The starting design was an antibody Fv that lay across the strands of large ribosomal subunit protein bL19 and gathered several side chains around one of the target's loops.

Starting design: VH: QVQLTESGPGLVAPSQSLSITCTVSGFSLTNDDYHWVRQPPGKGLEWLVVILENGKELYNSALKSRLSISKDNSKSQVFLKMNSLQTDDTAMYYCARDEAMEYWGQGTTLTVSS VL: DIELTQSPATLSVTPGDSVSLSCRASQSVGTYLHWYQQKSHESPRLLIKYANTLESGIPSRFSGSGSGTDFTLSINSVETEDFGMYFCQQSLGSPPTFGGGTKLEIK

Target sequence: MNRGALIKLVESRYVRTDLPEFRPGDTVRVSYKVKEGNRTRIQDFEGIVIRIRRNGFNTTFTVRKVSYGVGVERIFPLHSPLIQKIDIVQRGRARRAKLYFIRNLSDREIRRKLRADRKRIDQDRAAERAAKEEAQKAQEPKASQE

Predicted structure:
Amino acid sequence: MNRGALIKLVESRYVRTDLPEFRPGDTVRVSYKVKEGNRTRIQDFEGIVIRIRRNGFNTTFTVRKVSYGVGVERIFPLHSPLIQKIDIVQRGRARRAKLYFIRNLSDREIRRKLRADRKRIDQDRAAERAAKEEAQKAQEPKASQE
Amino acid sequence: QVQLTESGPGLVAPSQSLSITCTVSGFSLTNDDYHWVRQPPGKGLEWLVVILENGKELYNSALKSRLSISKDNSKSQVFLKMNSLQTDDTAMYYCARDEAMEYWGQGTTLTVSS
Amino acid sequence: DIELTQSPATLSVTPGDSVSLSCRASQSVGTYLHWYQQKSHESPRLLIKYANTLESGIPSRFSGSGSGTDFTLSINSVETEDFGMYFCQQSLGSPPTFGGGTKLEIK
């Protein structure tokens, strides 16, 4: 086994497959584990994805919200075990991969530029139907032999 | 469990200054935001100030000249200082945690009276 | 400041009734709207965060809905422990502001 294949094998054990796909412009809610003394608490961070820095296992994404009139941004490692889950609150249409310009826009202006992305919503529904159909096809040969 | 406990002087004369302490039991202050909110007797809630986990302070603009907030992470304490007290500062004072304020203390009453 | 107007001011009901409480914002607060319960001589208690997310430990008879300027807290089959004051609060603007409250009382 060459060194490149060994690295891929090790990294594959830590890659998360339970998280939804999302893009810059989507609004997400990240449920994140925070350790507080002897306890672990789930903290939610809901905002617009403004950047995804793809780097294999080390992929990160940045979420921006406004809290008390102040922009707050957090960078999350996508495959971190501290992320309990990510919910898609809204799919947004974005023309750029980096949405730093949102920092200077009002909520109304942001909503105008990041309107719902119906194409991606429809694609999500189609992919869900196709996955259900493929699961049914995979089961039919086994069941029909009886 | 998270527990927040406020302590303060109770009764203060007008024009004096005050310090109220919020003690956070069993947890570090470094991972969340801490607020002060007050409630005059029989009235609604008024937000005063927050100290964010990174140390940034945001103040109610109408009261900013009289307020300061600080924290001591080693003692798990958050402090409110308020100058130039007047009788309309009489209220229950609460500390609260996080943007959605999921944890509240029991409150401490401040009465400003001559 | 973003003003939150709660209605009705008082709601008299019998245990078992289902009720809805309204909170209207003077400008959009997105989903940054939270609901609290406050019983006499007690601290506020968070019920709903971010418009529709039920706080851990809160009974499922509570639910929230809305976005932008119009928000609703719903209580399905009110229990005797539910009587008290209910406040909404927005966290988008500075300062954060609270509504004037709705008193839920026994008929």
């Amino acid at each position: 086994m060459n060194r490149g294949a060994l690295i891929k094998l090790v990294e594959s054990r830590y890659v998360r497959t339970d998280l939804p796909e999302f893009r810059p412009g989507d609004t997400v809610r990240v449920s994140y584990k925070v350790k507080e003394g002897n306890r672990t608490r789930i903290q939610d961070f809901e905002g617009i994805v403004i950047r995804i820095r793809r780097n294999g296992f080390n992929t990160t994404f940045t979420v921006r919200k406004v809290s008390y009139g102040v922009g707050v941004e957090r960078i999350f490692p996508l495959h971190s075990p501290l992320i309990q889950k990510i919910d898609i609150v809204q799919r947004g249409r974005a023309r750029r991969a980096k949405l730093y310009f949102i920092r200077n826009l009002s909520d109304r202006e942001i909503r105008r530029k990041l309107r719902a992305d119906r194409k991606r919503i429809d694609q999500d529904r189609a992919a869900e139907r196709a996955a259900k159909e493929e699961a049914q096809k995979a089961q039919e040969p086994k069941a029909s032999q009886e | 469990q998270v527990q927040l406990t406020e302590s303060g002087p109770g009764l203060v004369a007008p024009s004096q200054s005050l310090s109220i302490t919020c003690t956070v039991s069993g947890f570090s202050l470094t991972n969340d935001d801490y607020h002060w909110v007050r409630q005059p007797p029989g009235k609604g809630l008024e937000w005063l100030v927050v100290i964010l986990e990174n140390g940034k302070e945001l103040y109610n603009s109408a009261l900013k000249s009289r307020l300061s907030i600080s924290k001591d992470n080693s003692k798990s304490q958050v402090f409110l200082k308020m100058n130039s007290l007047q009788t309309d500062d009489t209220a229950m004072y609460y500390c609260a945690r996080d943007e959605a304020m999921e944890y509240w203390g029991q409150g401490t009453t401040l009465t400003v009276s001559s | 400041d973003i003003e939150l107007t709660q209605s009705p001011a008082t709601l008299s009901v019998t245990p078992g009734d289902s009720v809805s409480l309204s909170c209207r914002a003077s400008q959009s607060v997105g989903t940054y709207l939270h609901w609290y319960q406050q019983k006499s001589h007690e601290s506020p208690r968070l019920l709903i965060k971010y418009a529709n997310t039920l706080e851990s430990g809160i009974p499922s008879r509570f639910s929230g809905s809305g976005s932008g300027t119009d928000f609703t807290l719903s209580i399905n089959s009110v229990e005797t422990e539910d009587f008290g004051m209910y406040f909404c609060q927005q966290s988008l603007g500075s300062p954060p502001t609270f509504g004037g409250g709705t008193k839920l009382e026994i008929k």

The structures and outcomes described here were all computed, by predicting each complex and assessing its interface, and none was measured. Numbering runs sequentially along each chain, with no antibody scheme. Binder residues are labelled VH or VL, and unlabelled residues belong to the target.

The target's loop residue Y68 sat among VH H35, VH L58, VH E99 and CDR-L3. The strands offered a charged surface, with salt bridges from VH R97 to E36, VH E99 to K65, VH E53 to R74 and VL K49 to D44. Acidic VH side chains clustered around R41.

The first mutant was VL G93F, at a CDR-L3 glycine that only grazed target Y68 and G69. Computed binding went down. The mutant could not be placed reliably, so its contacts offered no explanation. The loop may have needed glycine's flexibility or lacked room for a ring.

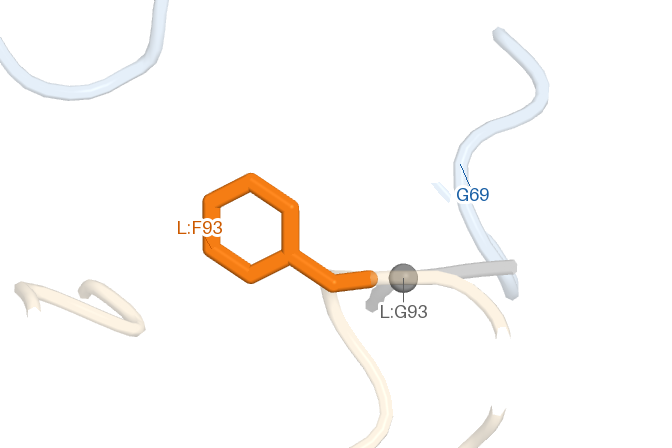
VL G93F near target G69, with the old side chain in gray, the new one in orange and the target in blue. Only one of the repeated predictions is pictured each time, with dashes for its possible hydrogen bonds; the discussion ignores those that don't recur across predictions.

VL Y32S replaced a CDR-L1 tyrosine that hydrogen-bonded to the backbone of target E46 and rested against K65. Computed binding went up, and this mutant became the baseline. The serine merely brushed V66, while VL T53 gained packing against R29 and VL S91 lost its packing against Y68. Since the serine contributed so little directly, removing the ring probably let VL settle more comfortably on the strands.

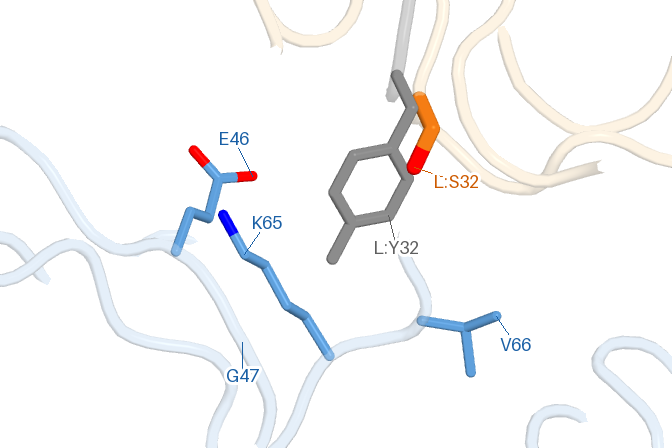
VL Y32S with target E46, G47, K65 and V66.

Next came VH F27L, VH R97I and VL S91Y together. The phenylalanine had lain against target E36 and R39, the arginine had paired with E36 while close to the like-charged R41, and the serine had shared a backbone hydrogen bond with Y68. Computed binding went down sharply. No trustworthy pose emerged. Losing the salt bridge or crowding Y68 could each have hurt, but the replacements could not be judged separately.

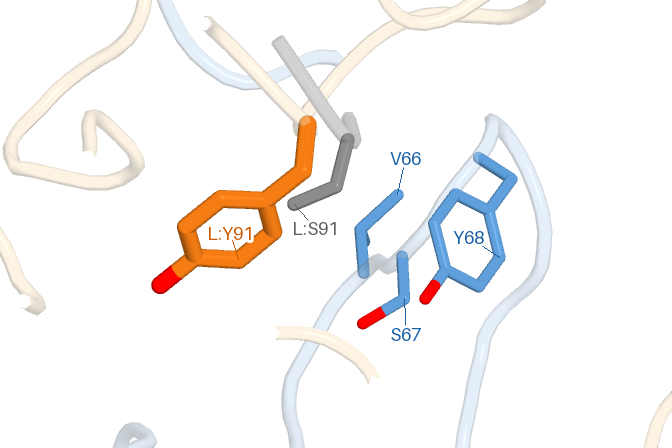
VL S91Y beside target V66, S67 and Y68.

VH E102Q neutralized a CDR-H3 glutamate that had no persistent target contact in this baseline. Computed binding stayed about level, and the replacement was not kept. The glutamine found no partner either. VH D98 lost its salt bridge to R41, which suggested that this pairing mattered little here.

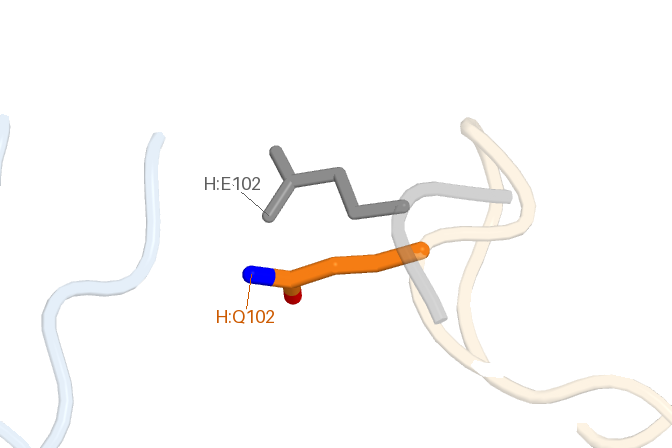
VH E102Q, with no target residue near enough to be drawn.

VL K49Q exchanged the framework lysine that formed a salt bridge with target D44. Computed binding went down. The glutamine hardly reached D44, so a charge pair had apparently been given up with nothing in return.

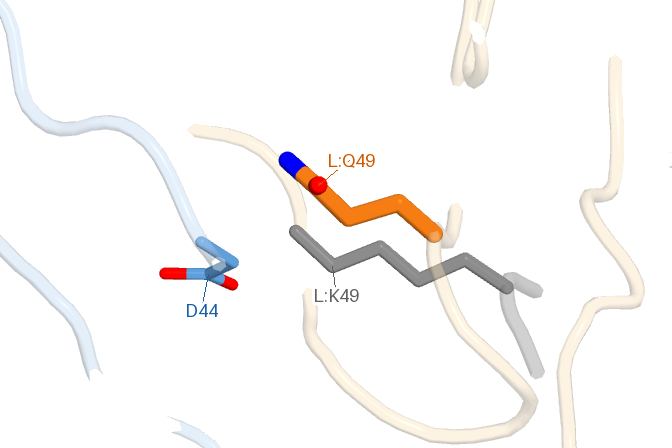
VL K49Q and target D44.

In CDR-H2, VH E53D shortened the acid paired with target R74. Computed binding was essentially unchanged, and the baseline stood. Aspartate made the same salt bridge, presumably because the long arginine could accommodate either length of acid.

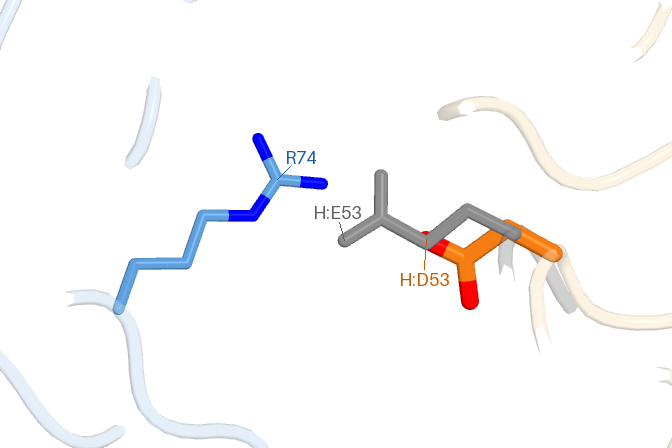
VH E53D and target R74.

VL L92F altered a CDR-L3 leucine that leaned on target V66 and hydrogen-bonded, backbone to backbone, with Y68 and G69. Computed binding held steady, and the leucine stayed. Phenylalanine reproduced all these contacts, its larger surface apparently adding nothing useful.

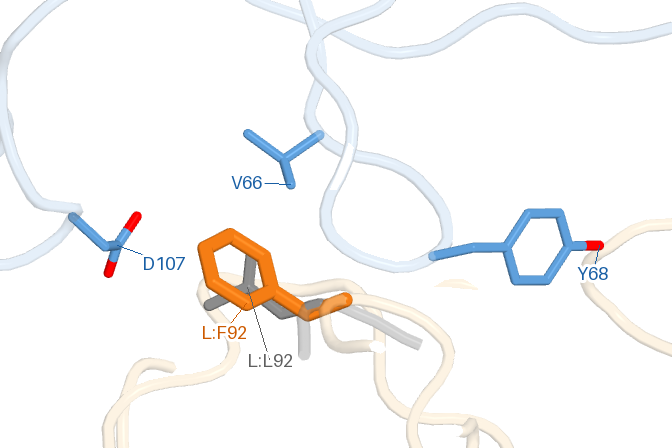
VL L92F with target V66, Y68 and D107.

Another mutant combined VH D32Y, VL T31S and VL K49Q. The aspartate had paired with target R41 and hydrogen-bonded to Q43, but lay near the like-charged E36. The threonine had only skimmed E46, and the lysine had held its salt bridge to D44. Computed binding went up, and all three replacements entered the baseline.

VL Q49 now hydrogen-bonded to Q43 and to the backbone of I42 and D44, and VL S31 hydrogen-bonded to E46. VH Y32 made no lasting contact. Elsewhere, VH E99 gained a backbone hydrogen bond to Y68, and VH E102 came against R41, though also near E36. The contacts of VH F27 with E36, VH D98 with R41 and VL S28 with D107 were lost. An amide can both donate and accept hydrogen bonds, which suits exposed strand backbone. Because VL K49Q had been unfavorable alone, its companions probably allowed a fit in which it could work, although no single replacement could take the credit.

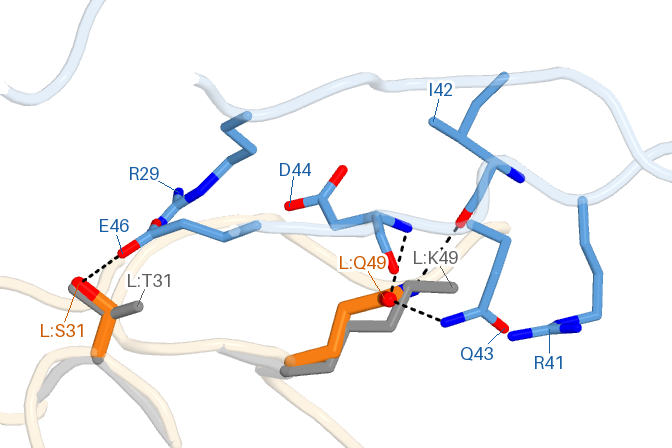
VL K49Q and VL T31S with target R29, R41, I42, Q43, D44 and E46, the old binder overlaid on the new pose.

VL L92M returned to the leucine that touched target V66 and the backbone of Y68 and G69. Computed binding went down. Methionine kept the local contacts, but VH Y103 came away from R41, VL Q49 lost its bond to the D44 backbone, and VL S56 lost its bond to R39. Phenylalanine had been tolerated on the earlier baseline, so a subtle shift in the whole pose seemed a likelier cause than bulk.

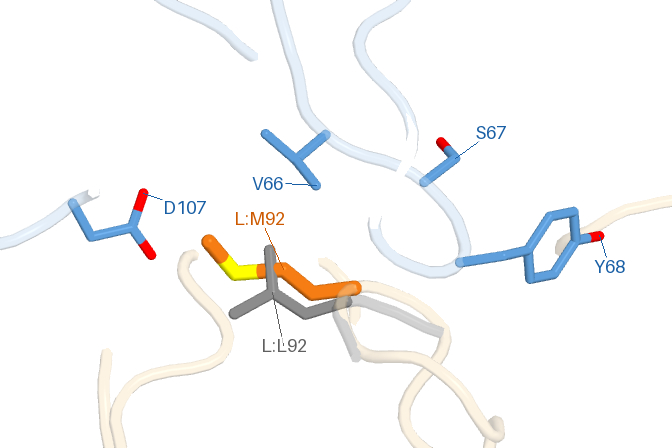
VL L92M with target V66, S67, Y68 and D107.

VH Y103F removed the hydroxyl from a CDR-H3 tyrosine that hydrogen-bonded to target E36 and lay against both E36 and R41. This sent computed binding down. The ring retained only its contact with R41. VL Q49 also lost its bonds to Q43 and the D44 backbone, and VL E55 lost a salt bridge to R39, so the cost may have extended well beyond the hydroxyl.

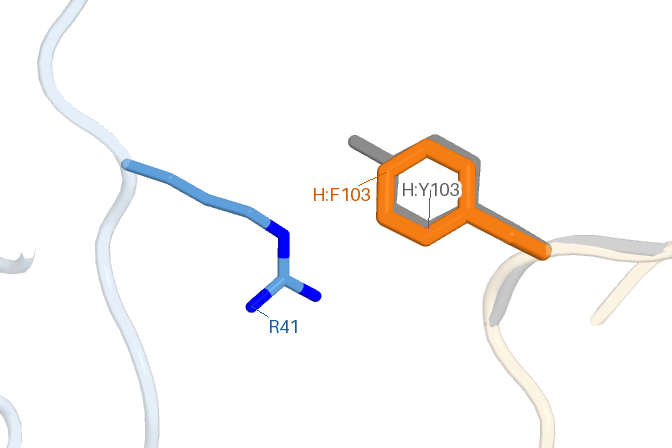
VH Y103F and target R41, with the old binder overlaid on the new pose.

VL Y50A cut back a CDR-L2 tyrosine whose side chain covered target D44 and hydrogen-bonded to K65, and whose backbone bonded to R29. Computed binding fell. Alanine kept only the backbone bond. The neighboring VL Q49 lost its hold on I42, Q43 and D44, while VH D98 picked up Q43. The tyrosine probably helped position this stretch of VL as well as making its own contacts.

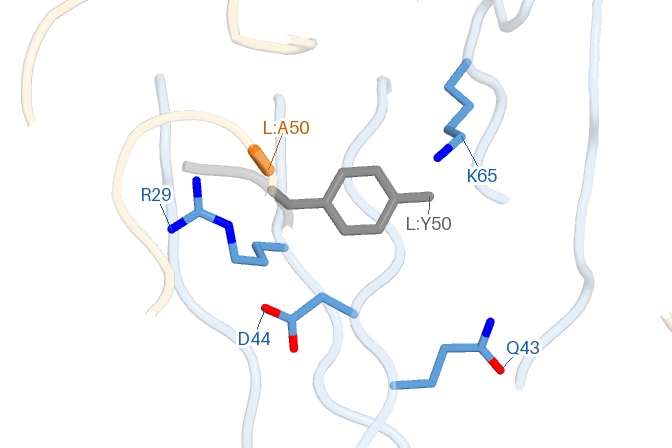
VL Y50A with target R29, Q43, D44 and K65.

VH Y103D put an acid in place of the tyrosine that met target E36 and R41. Computed binding went down. Aspartate made no stable contact, and VL Q49 again let go of the strand, despite new hydrogen bonds from VH Y32 to E36 and from VH D98 to Q43. A short, negative side chain was plausibly a poor neighbor for E36.

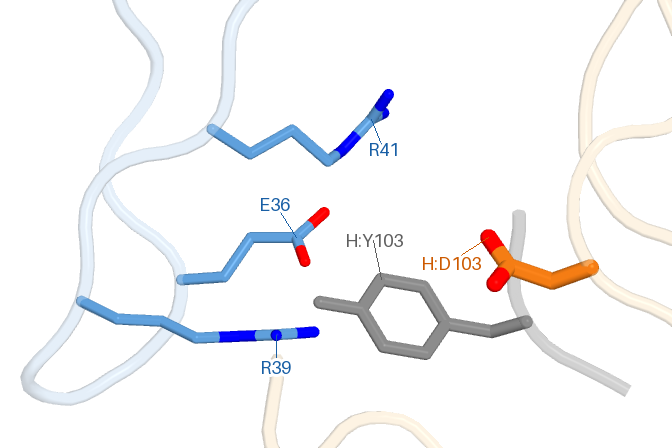
VH Y103D with target E36, R39 and R41.

VH Y103I swapped the same tyrosine for a branched hydrophobic residue. Computed binding was about the same, and the baseline was retained. Isoleucine only grazed R39, and VL S56 lost its backbone bond to that residue. The tyrosine's own contacts therefore seemed dispensable. Unlike phenylalanine and aspartate, isoleucine left the VL Q49 hydrogen bonds intact, which may explain the difference.

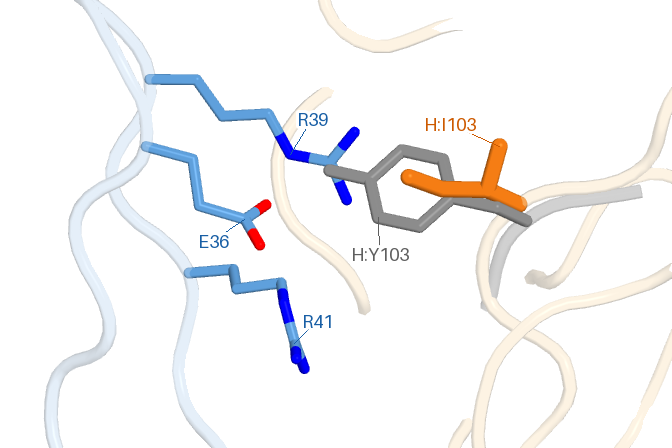
VH Y103I with target E36, R39 and R41.

VL S56P changed a CDR-L2 serine that bonded through its backbone to target R39, hydrogen-bonded to the backbone of T40 and I42, and touched R41. Computed binding dropped. Proline held none of these contacts. VH Y103 left R41, and VL Q49 lost its bonds to I42 and Q43, with VH D98 taking up Q43. Having neither a backbone NH nor a hydroxyl, proline was probably ill suited to this polar stretch.

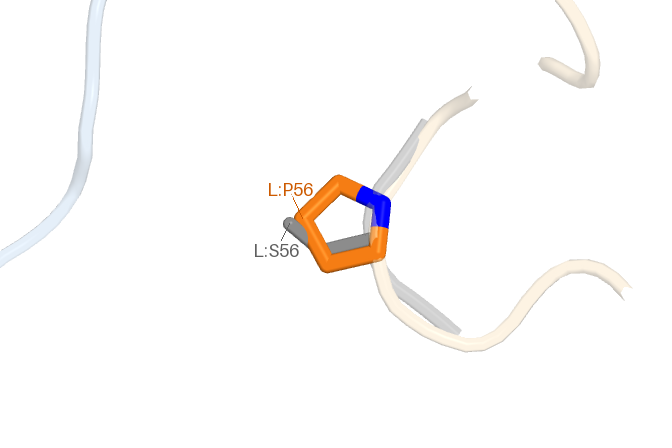
VL S56P, with the old binder overlaid on the new pose and no target residue near enough to be drawn.

VH L58W enlarged a CDR-H2 leucine lying against target Y68 and V70. Computed binding went down. Tryptophan kept V70 but lost Y68. Farther away, Q43 traded VL Q49 for VH D98, and the contacts of VH Y103 with R41 and VL E55 with R39 disappeared. The indole may have been too large for the target loop to seat well.

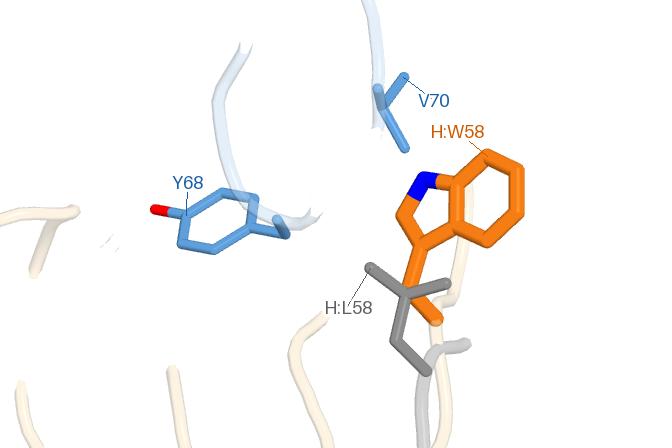
VH L58W with target Y68 and V70.

VH L58V shortened that same leucine beside Y68 and V70. Computed binding went up, and the valine joined the baseline. It touched both residues only lightly, but VH D33 and VH V50 now closed against Y68, and VH F27 regained E36. VL S94 lost its packing with Y68, and VL E55 its salt bridge to R39. Taken with the tryptophan result, this suggested that a smaller side chain let Y68 settle farther into VH.

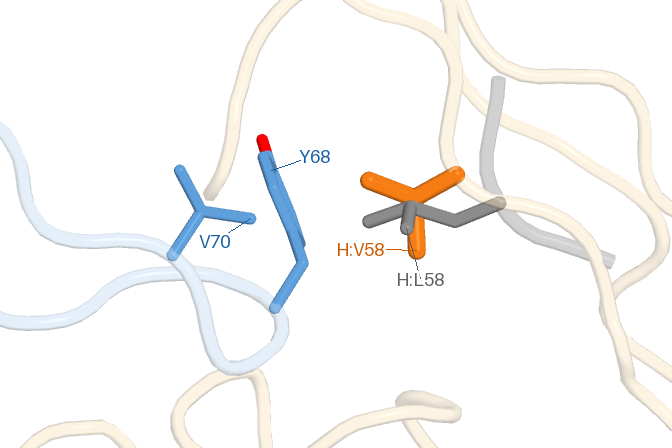
VH L58V with target Y68 and V70.

VH Y103F, VL Y50W and VL S94D were then made together. The VH tyrosine had touched and hydrogen-bonded to target E36, the VL tyrosine had engaged R29, D44 and K65, and the serine had just brushed Y68 and G69. Computed binding went down.

The phenylalanine lay against R41, the tryptophan kept only the backbone bond to R29, and the aspartate stayed at the fringe of the loop. VH gained some packing around S67, Y68 and V70, but VH E102 lost its packing with R41, and VL Q49 lost its bonds to I42 and Q43. The missing polar contacts were a plausible cause, though no one replacement could be blamed.

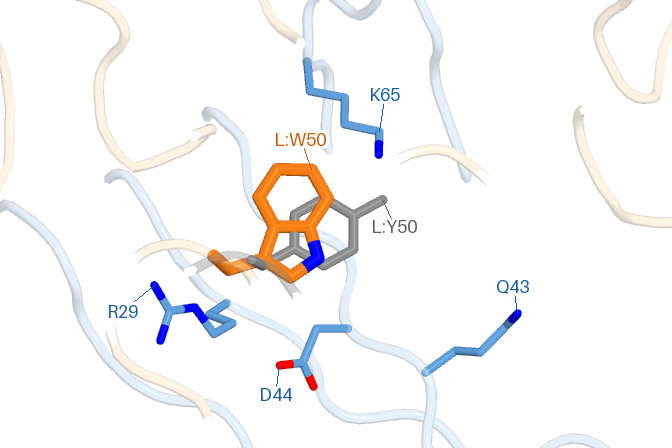
VL Y50W with target R29, Q43, D44 and K65.

The best design overall was thus the baseline carrying VH D32Y, VH L58V, VL T31S, VL Y32S and VL K49Q. Its computed binding was far above that of the starting design, and its interface was predicted with moderate confidence.

Final design: VH: QVQLTESGPGLVAPSQSLSITCTVSGFSLTNYDYHWVRQPPGKGLEWLVVILENGKEVYNSALKSRLSISKDNSKSQVFLKMNSLQTDDTAMYYCARDEAMEYWGQGTTLTVSS VL: DIELTQSPATLSVTPGDSVSLSCRASQSVGSSLHWYQQKSHESPRLLIQYANTLESGIPSRFSGSGSGTDFTLSINSVETEDFGMYFCQQSLGSPPTFGGGTKLEIK

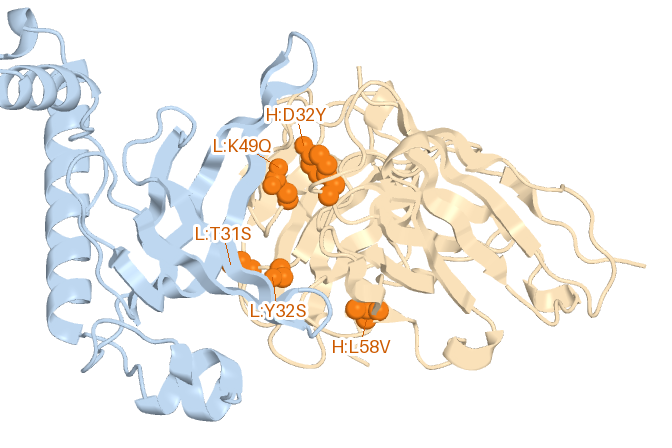
The whole final complex, with the target in pale blue, the binder in pale orange and the side chains that differ from the start as orange spheres.

For a binder to this target, the predictions favored a snug pocket for Y68. VH D33 and VH H35 supplied hydrogen bonds, VH V50, VH L52 and VL P96 supplied nonpolar surface, and the backbone of VL S91 and VL L92 paired with the target loop. A small hydrophobic side chain suited VH position 58, and leucine or phenylalanine served against V66 at VL position 92.

Along the strands, they favored hydrogen bonding from VL: serines at VL positions 31 and 32, tyrosine at VL position 50, and glutamine at VL position 49, the last only alongside its companion replacements. Once that glutamine had engaged the stretch from I42 to D44, every mutant with lower computed binding had lost some of its bonds. Complementary charges completed the interface, with VH R97 at E36, VH E99 at K65, and VH E102 and VL E55 at R41.

The predictions disfavored large rings beside the target loop at VH position 58 or VL position 93, methionine at VL position 92, alanine at VL position 50, proline at VL position 56, and phenylalanine or aspartate at VH position 103. On the whole, they preferred side chains that left room for Y68 while preserving the hydrogen bonds to the strand.